# Interface substitutions in a nanobody designed against a SpoIIAA-like protein

A phenylalanine on a strand near the target's N terminus lies at the centre of the site, with polar residues along the strand and a helix beside it. The target is a SpoIIAA-like protein from Bacteroidota, and the binder is a nanobody (VHH) of 113 residues. All structures are computed models, and all effects on binding are predicted from them rather than measured.

Target sequence: MQRIFENSTLILDYDEEQSLIIQRWFGELTEEVYKKNMNILVEWVMKLPPVHFNIVYPNLMFTITPDLQEWTVENVFFPTKHKGLQKAAFIVPQEVFDQLIVEFLSIEQTMEENQNLFETKYFTSEKEAYLWFSEV

Starting nanobody: EVQLVESGGGVVQPGGSLRLSCVASRIISDDDYMAWYRQTPGNQRDWLATILSFGSTDYADSVKGRFTVSRDNAKNTVYLQMNSLRPEDTALYYCRDFDYSYWGQGTLVTVSS

Here is the predicted structure of the unmutated complex.
Amino acid sequence: MQRIFENSTLILDYDEEQSLIIQRWFGELTEEVYKKNMNILVEWVMKLPPVHFNIVYPNLMFTITPDLQEWTVENVFFPTKHKGLQKAAFIVPQEVFDQLIVEFLSIEQTMEENQNLFETKYFTSEKEAYLWFSEV
Amino acid sequence: EVQLVESGGGVVQPGGSLRLSCVASRIISDDDYMAWYRQTPGNQRDWLATILSFGSTDYADSVKGRFTVSRDNAKNTVYLQMNSLRPEDTALYYCRDFDYSYWGQGTLVTVSS
């Protein structure tokens, strides 16, 4: 596991053997900071060998608006679609996980907008995410 | 082979200033992301500051307003200007290029009266 980026709002770690990037989002995010951090992620994804898996620790205090979701599809998902991303696991606290099950996941909406470029799921632990990555 | 060499550490009184330098053995550009970390005895390395493309910077709360990171690409050098130094700033200071996975020897800063 190699630390490939760190600032006040984002940590990126890369594991070549597992074909994995771990994203940790925290601190005070604005749309401008979100876009800047996502551009940094794209630069790494384009530079690295194909990365099949992501684990994401989202910033729970930051809401991604529909306009920002569209920006993300156009500027992150489409430009990197050939880099082989298969699965992205979001790790959230149990109380957030329970709420997402009840309220029909916003990530499923993002998947529909990216035309099923990759699968997304929510988990409460990395262990569960690693088990999911190993499924056919 | 050493890719980054930190220097400029020394002994300084509380409230004093030091300027650390990090000289790269290869050409660095505006597209390279560079960072400063420090390590106190018995602890992990702590992130302090990152300089991004075209001079955009970000700082840990513990040093914000006192430390300034800058870059001189013509000299292949990144700097850390440290002002209003405190005894808790005593540490071994490291420069990091995120494209490399190893750490140099660092430069020691001691803040004591």
């Amino acid at each position: 596991m190699q630390r490939i980026f760190e600032n006040s709002t984002l940590i990126l770690d890369y594991d070549e053997e597992q074909s994995l990037i771990i994203q940790r989002w925290f601190g005070e995010l604005t749309e401008e900071v979100y876009k800047k951090n996502m551009n940094i992620l794209v630069e790494w994804v384009m530079k690295l060998p194909p990365v099949h898996f992501n684990i994401v620790y989202p910033n729970l205090m930051f809401t991604i608006t529909p306009d920002l979701q569209e920006w993300t599809v156009e500027n992150v998902f489409f430009p990197t679609k050939h880099k082989g991303l298969q699965k992205a696991a979001f790790i959230v606290p149990q109380e957030v996980f329970d709420q997402l099950i009840v309220e029909f996941l916003s990530i499923e909406q993002t998947m529909e907008e990216n035309q099923n470029l990759f699968e997304t799921k929510y988990f409460t632990s990395e262990k569960e995410a690693y088990l999911w990555f190993s499924e056919v | 082979e050493v890719q980054l060499v930190e220097s400029g550490g020394g002994v300084v009184q509380p409230g004093g200033s030091l300027r650390l330098s990090c000289v790269a053995s290869r050409i660095i550009s505006d597209d390279d992301y560079m960072a400063w970390y420090r390590q106190t005895p018995g602890n992990q390395r702590d992130w302090l500051a990152t300089i991004l493309s075209f001079g955009s910077t970000d700082y840990a709360d513990s040093v914000k307003g006192r430390f300034t990171v800058s870059r001189d690409n013509a000299k292949n050098t990144v700097y850390l200007q440290m002002n209003s130094l405190r005894p808790e700033d005593t540490a071994l200071y490291y420069c990091r290029d995120f494209d490399y996975s190893y750490w140099g020897q660092g430069t020691l800063v001691t803040v004591s009266s």

Numbering is sequential along each chain and follows no antibody convention. Initially, nanobody Tyr33 in CDR1 and Leu52 in CDR2 rest against target Phe5 and Ile40, while Phe98 in CDR3 lies along the strand. Nanobody Tyr37, Trp47 and Thr50 gather around target Glu6, and nanobody Asp99 forms a salt bridge with target Lys47.

All substitutions are in the nanobody. Each mutant is built from and compared with the parent, meaning the best design so far.

## CDR3 along the N-terminal strand

R96W replaces CDR3 Arg96, which hydrogen-bonds to the backbone of target Arg3. The mutant's predicted grip on the target is looser than the parent's. No reliable pose emerges, so the new contacts are unknown. A rigid, uncharged indole may fit poorly where a flexible, cationic side chain approaches the strand.

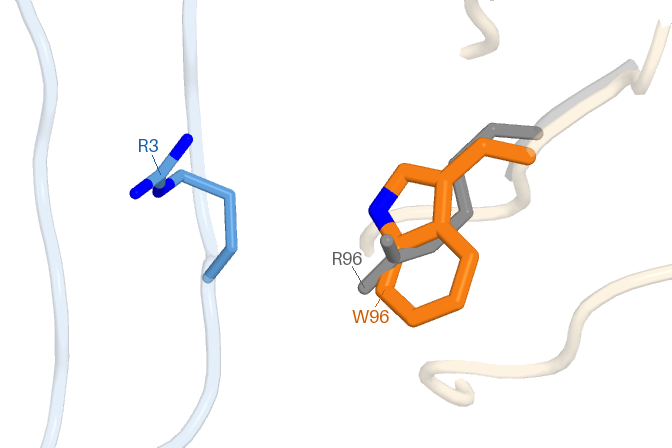
R96W beside target Arg3, with the old side chain in gray, the new one in orange and target residues in blue. In every panel, a dashed line is a polar contact in that particular model; some don't hold up in repeat predictions, and the text doesn't count them.

R96P puts proline in place of the same arginine and its bond to target Arg3. On evaluation, the substitution is predicted to hurt binding severely. The complex again cannot be modelled with confidence. Proline removes the charge and also constrains the backbone, which may distort the base of CDR3.

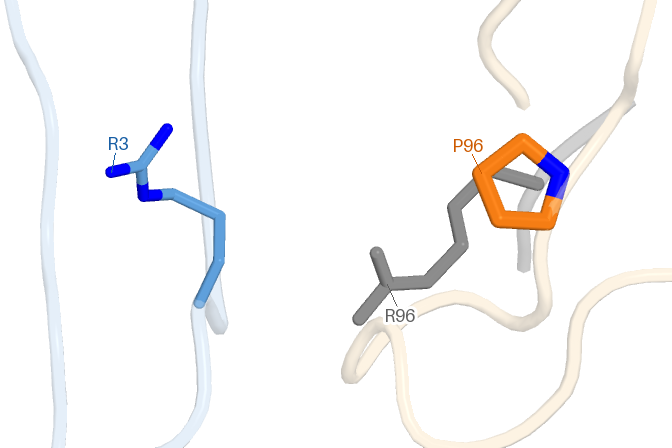
R96P laid onto the parent's pose, with target Arg3.

F98L changes CDR3 Phe98, whose ring lies against target Ile4, Phe5 and Glu6. The computed verdict is greatly reduced binding. The mutant has no dependable placement. Leucine keeps the hydrophobic character, so the loss suggests that the ring's breadth or flatness matters.

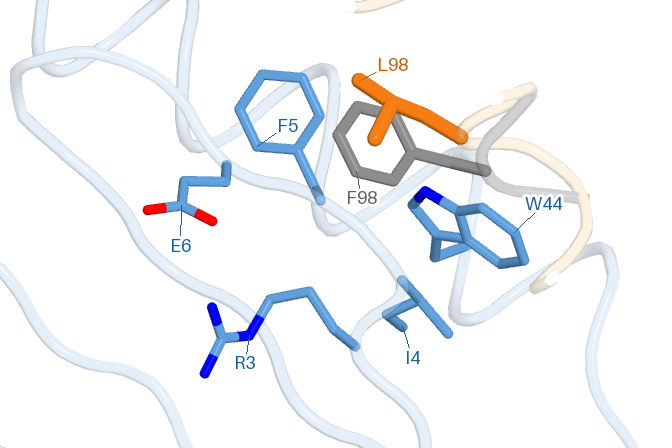
F98L laid onto the parent's pose, with target Arg3 to Glu6 and Trp44.

S101G removes the side chain of CDR3 Ser101, which rests on target Gln2. The substitution is expected to weaken binding. Glycine only grazes that glutamine, and lost packing or a more flexible loop could account for the decline. The starting design remains the parent.

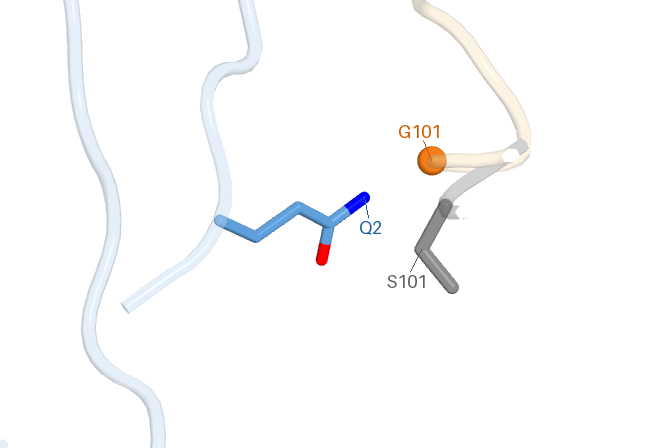
S101G beside target Gln2.

## CDR2 and CDR3 across the strand and helix

L52I/D58E/S101D alters both loops. In the parent, nanobody Leu52 contacts target Phe5 and Ile40, and nanobody Ser101 contacts target Gln2. Asp58 in CDR2 lies against target Asn7 and Ser8, hydrogen-bonding to the serine's side chain and backbone. Next to the parent, this mutant is predicted to bind better, and all three substitutions are carried forward.

Nanobody Ile52 keeps target Phe5 but gives up Ile40, and nanobody Asp101 stays on target Gln2. The new Glu58 hydrogen-bonds to target Asn7 and forms a salt bridge with target Lys36, while nanobody Tyr33 and Phe98 gain contact with target Trp44. Glutamate's longer reach toward the lysine is a plausible benefit, but this mutant cannot separate the contributions.

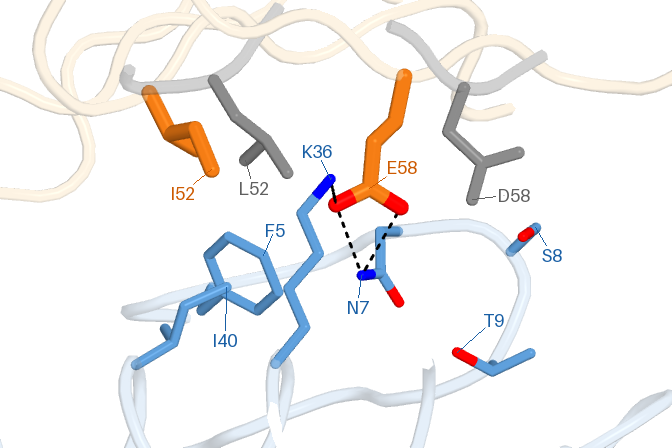
D58E and L52I with target Phe5, Asn7, Ser8, Thr9, Lys36 and Ile40.

S56A/E58F/F98M replaces CDR2 Ser56, now only brushing target Lys36, and CDR2 Glu58, the partner of target Asn7 and Lys36. It also replaces nanobody Phe98, which in this parent spans target Arg3 to Glu6 and Trp44 and bonds through its backbone to target Gln2. The modelled grip is far looser than before. No trustworthy pose is found. Losing the salt bridge, the ring at position 98 or the serine hydroxyl could each contribute.

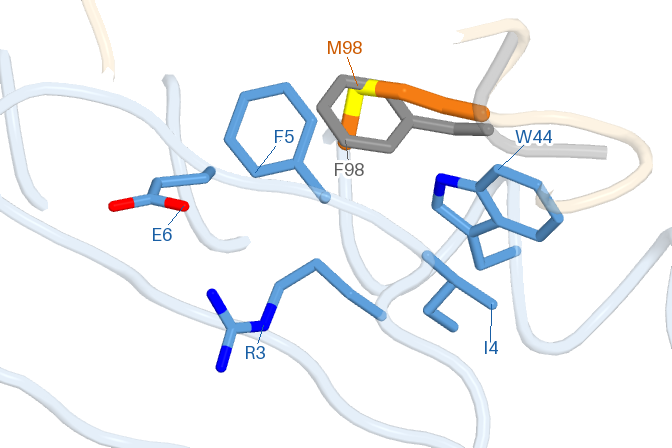
F98M laid onto the parent's pose, with target Arg3 to Glu6 and Trp44.

F98I changes only the nanobody ring that lies between the target strand and target Trp44. Evaluation predicts that it hurts binding greatly. Its contacts remain unresolved. As with leucine, a branched aliphatic side chain probably cannot reproduce the flat surface of phenylalanine.

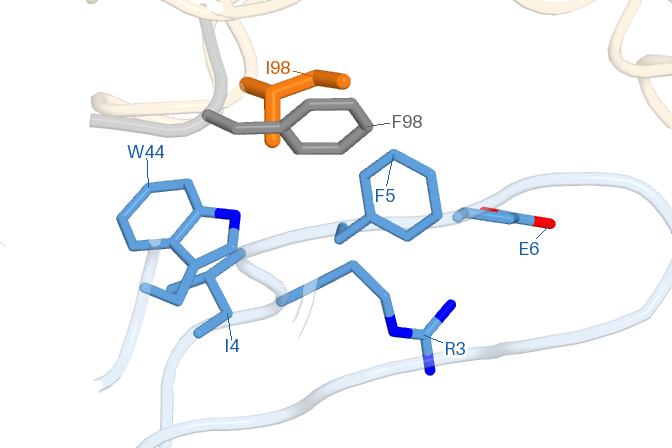
F98I with target Arg3 to Glu6 and Trp44.

D101E lengthens nanobody Asp101, which sits against target Gln2, by one methylene. The predicted verdict is reduced binding. Glutamate keeps that contact, and nanobody Ser56 gains a hydrogen bond to target Lys36, but nanobody Tyr33 loses target Trp44. Because the charge is unchanged, the extra length is the likely cause, perhaps through a small shift in how the nanobody sits.

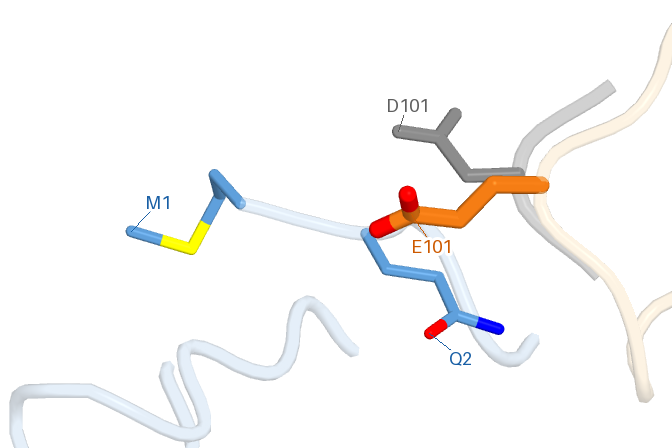
D101E beside target Met1 and Gln2.

F98K places lysine where nanobody Phe98 meets the target strand and target Trp44. It is expected to weaken binding sharply. The mutant cannot be positioned reliably. A narrow, charged side chain would probably cover this surface poorly and pay a penalty for shedding water.

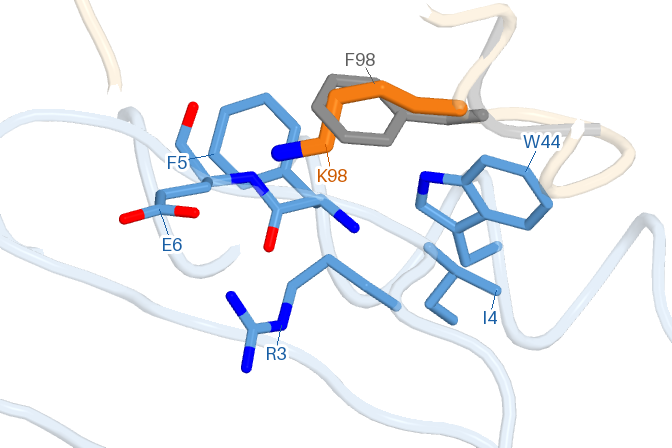
F98K laid onto the parent's pose, with target Arg3 to Glu6 and Trp44.

I52F/Y59H/Y100R changes nanobody Ile52, which contacts target Phe5, and two peripheral residues: CDR2 Tyr59 grazes target Ser8, and CDR3 Tyr100 grazes target Gln2. Compared with the parent, the mutant is predicted to bind about equally well, and the parent is retained.

The new Phe52 rests on target Ile40 instead, while nanobody His59 and Arg100 make no persistent contact. Nanobody Glu58 gains packing against target Lys36, as does nanobody Asp99 against target Trp44, but nanobody Phe98 loses target Glu6. These positions may be tolerant, or gains and losses may cancel.

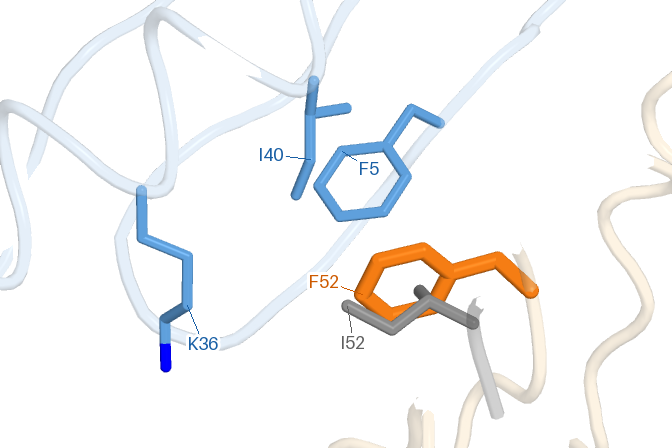
I52F with target Phe5, Lys36 and Ile40.

F98D introduces aspartate in place of the nanobody ring covering target Arg3 to Glu6 and Trp44. The computed grip is much looser than the parent's. No convincing pose results. A short carboxylate offers little packing surface and may be repelled by target Glu6, although the missing ring is the explanation common to every replacement here.

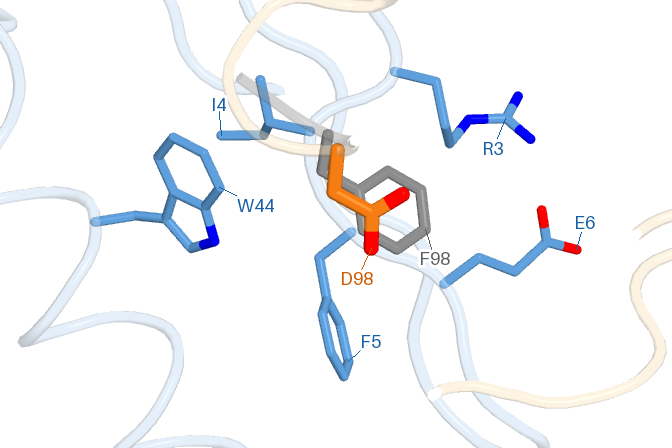
F98D laid onto the parent's pose, with target Arg3 to Glu6 and Trp44.

D101N converts nanobody Asp101, next to target Gln2, to its neutral amide. When evaluated, the substitution is predicted to hurt binding. Asparagine still touches the glutamine, but nanobody Phe98 no longer contacts target Glu6. With size nearly constant, the result suggests that the negative charge is useful, though no salt bridge is seen at this position.

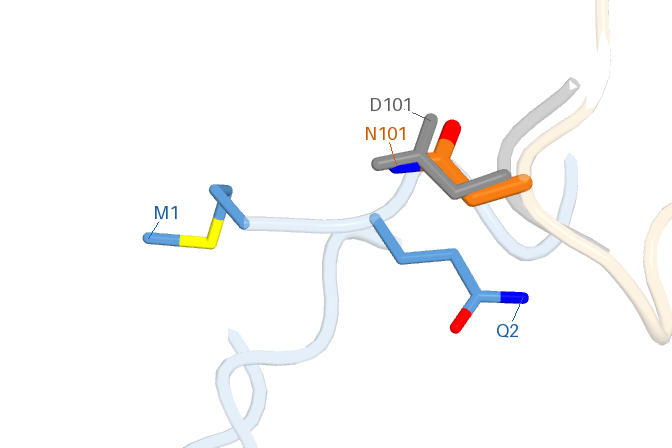
D101N beside target Met1 and Gln2.

## CDR1 and CDR2 at the helix

Y33R replaces CDR1 Tyr33, which lies against target Phe5, Ile40 and Trp44 and hydrogen-bonds to target Glu43. The computed verdict is a large loss of binding. The mutant's placement is uncertain. Arginine could in principle pair with the glutamate, but it probably cannot stand in for an aromatic ring on this hydrophobic patch.

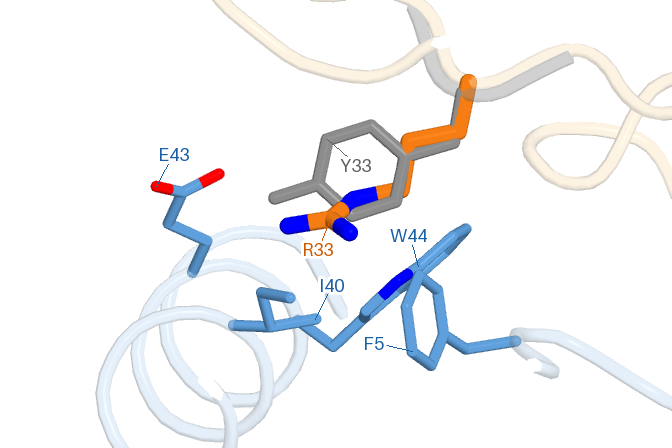
Y33R laid onto the parent's pose, with target Phe5, Ile40, Glu43 and Trp44.

E58S shortens nanobody Glu58, which hydrogen-bonds to target Asn7 and pairs with target Lys36. The expectation is that it greatly weakens binding. No well-defined complex is obtained. Serine lacks both the reach and the charge for the salt bridge, and this single substitution supports an important role for the glutamate in the parent.

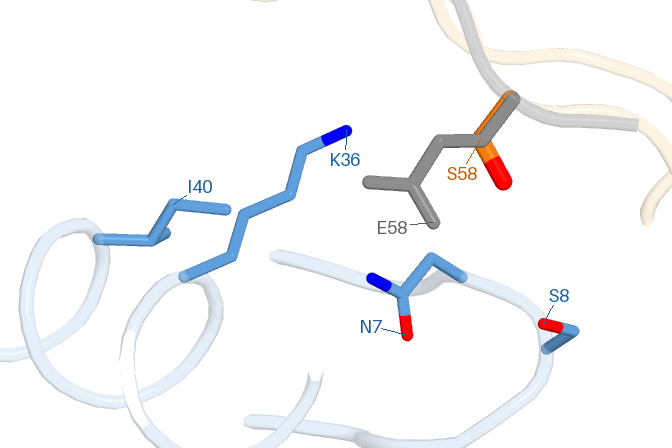
E58S laid onto the parent's pose, with target Asn7, Ser8, Lys36 and Ile40.

## CDR3 beside target Gln2 and Arg3

D101Q changes both the length and the charge of nanobody Asp101 at target Gln2. Next to the parent, the mutant is predicted to bind far worse. The new side chain still rests on target Gln2, so the contacts do not explain the loss. The separate penalties suggested by D101E and D101N may combine here.

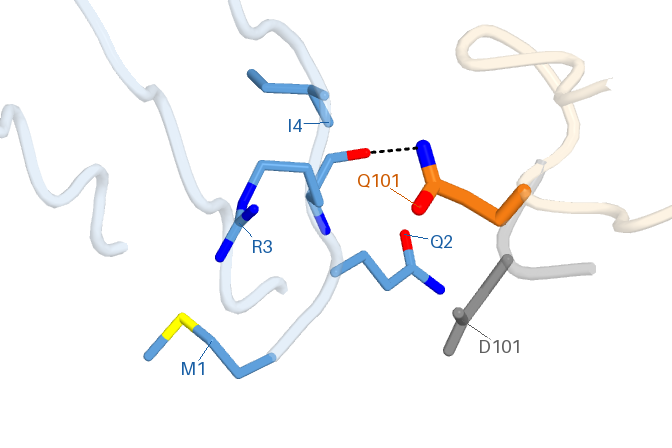
D101Q with target Met1, Gln2, Arg3 and Ile4.

R96K exchanges nanobody Arg96, still hydrogen-bonded to the backbone of target Arg3, for lysine. The predicted grip is tighter than before, and this mutant becomes the parent. Lysine only skims target Arg3, and nanobody Tyr33 loses target Trp44, so the contacts do not account for the gain. Taken with R96W and R96P, the result suggests that a flexible, positive side chain matters more than the hydrogen bond itself.

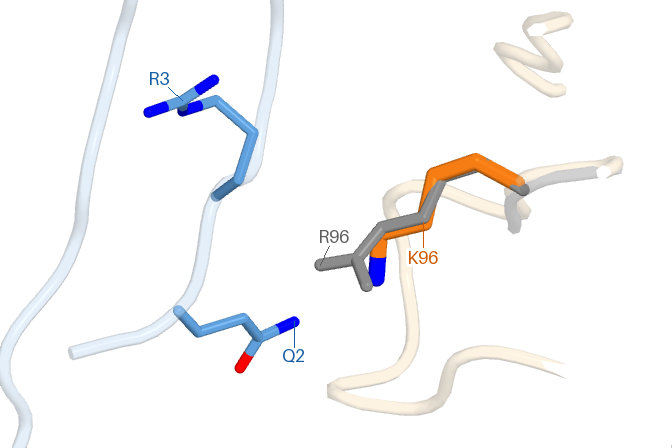
R96K beside target Gln2 and Arg3.

Y100I replaces CDR3 Tyr100, which makes only glancing contact with target Gln2. Evaluation predicts that the substitution helps binding, and it is kept. Isoleucine touches the glutamine just as lightly, and nanobody Asp99 loses a backbone hydrogen bond to it. No new contact explains the improvement, but a β-branched residue may favor a suitable loop conformation.

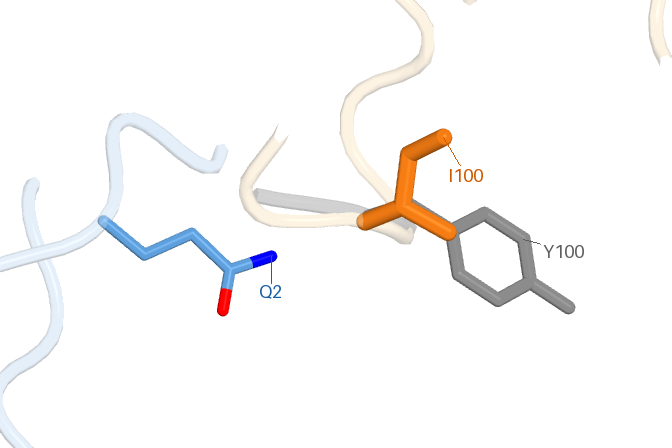
Y100I beside target Gln2.

## The complete interface

The best design overall is L52I/D58E/R96K/Y100I/S101D. It is predicted to bind far better than the starting nanobody, and its interface is modelled with confidence.

Final nanobody: EVQLVESGGGVVQPGGSLRLSCVASRIISDDDYMAWYRQTPGNQRDWLATIISFGSTEYADSVKGRFTVSRDNAKNTVYLQMNSLRPEDTALYYCKDFDIDYWGQGTLVTVSS

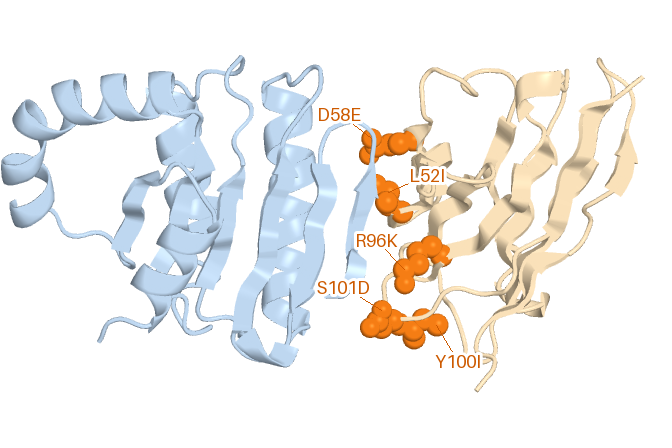
The whole final complex, with the target in pale blue, the nanobody in pale orange and side chains that differ from the start as orange spheres.

The predictions favor a binder with an aromatic centre. Nanobody Phe98 covers target Arg3 to Glu6 and Trp44, while nanobody Tyr33 covers target Phe5 and Ile40 and hydrogen-bonds to target Glu43. A hydrophobic residue at nanobody position 52 adjoins this patch, apparently with some latitude in shape. Nanobody Tyr37, Trp47 and Thr50 hydrogen-bond to target Glu6, and nanobody Asp99 pairs with target Lys47, although these four positions are not varied.

Around that centre, the favored nanobody residues are a glutamate at 58 that reaches target Asn7 and Lys36, a short acidic side chain at 101, lysine at 96 and isoleucine at 100. The preferences at 96 and 100 arise with little direct contact. The predictions argue against aliphatic or charged replacements for the binder's Phe98, arginine at 33, a short neutral residue at 58, tryptophan or proline at 96, and glycine, an amide or a longer acid at 101.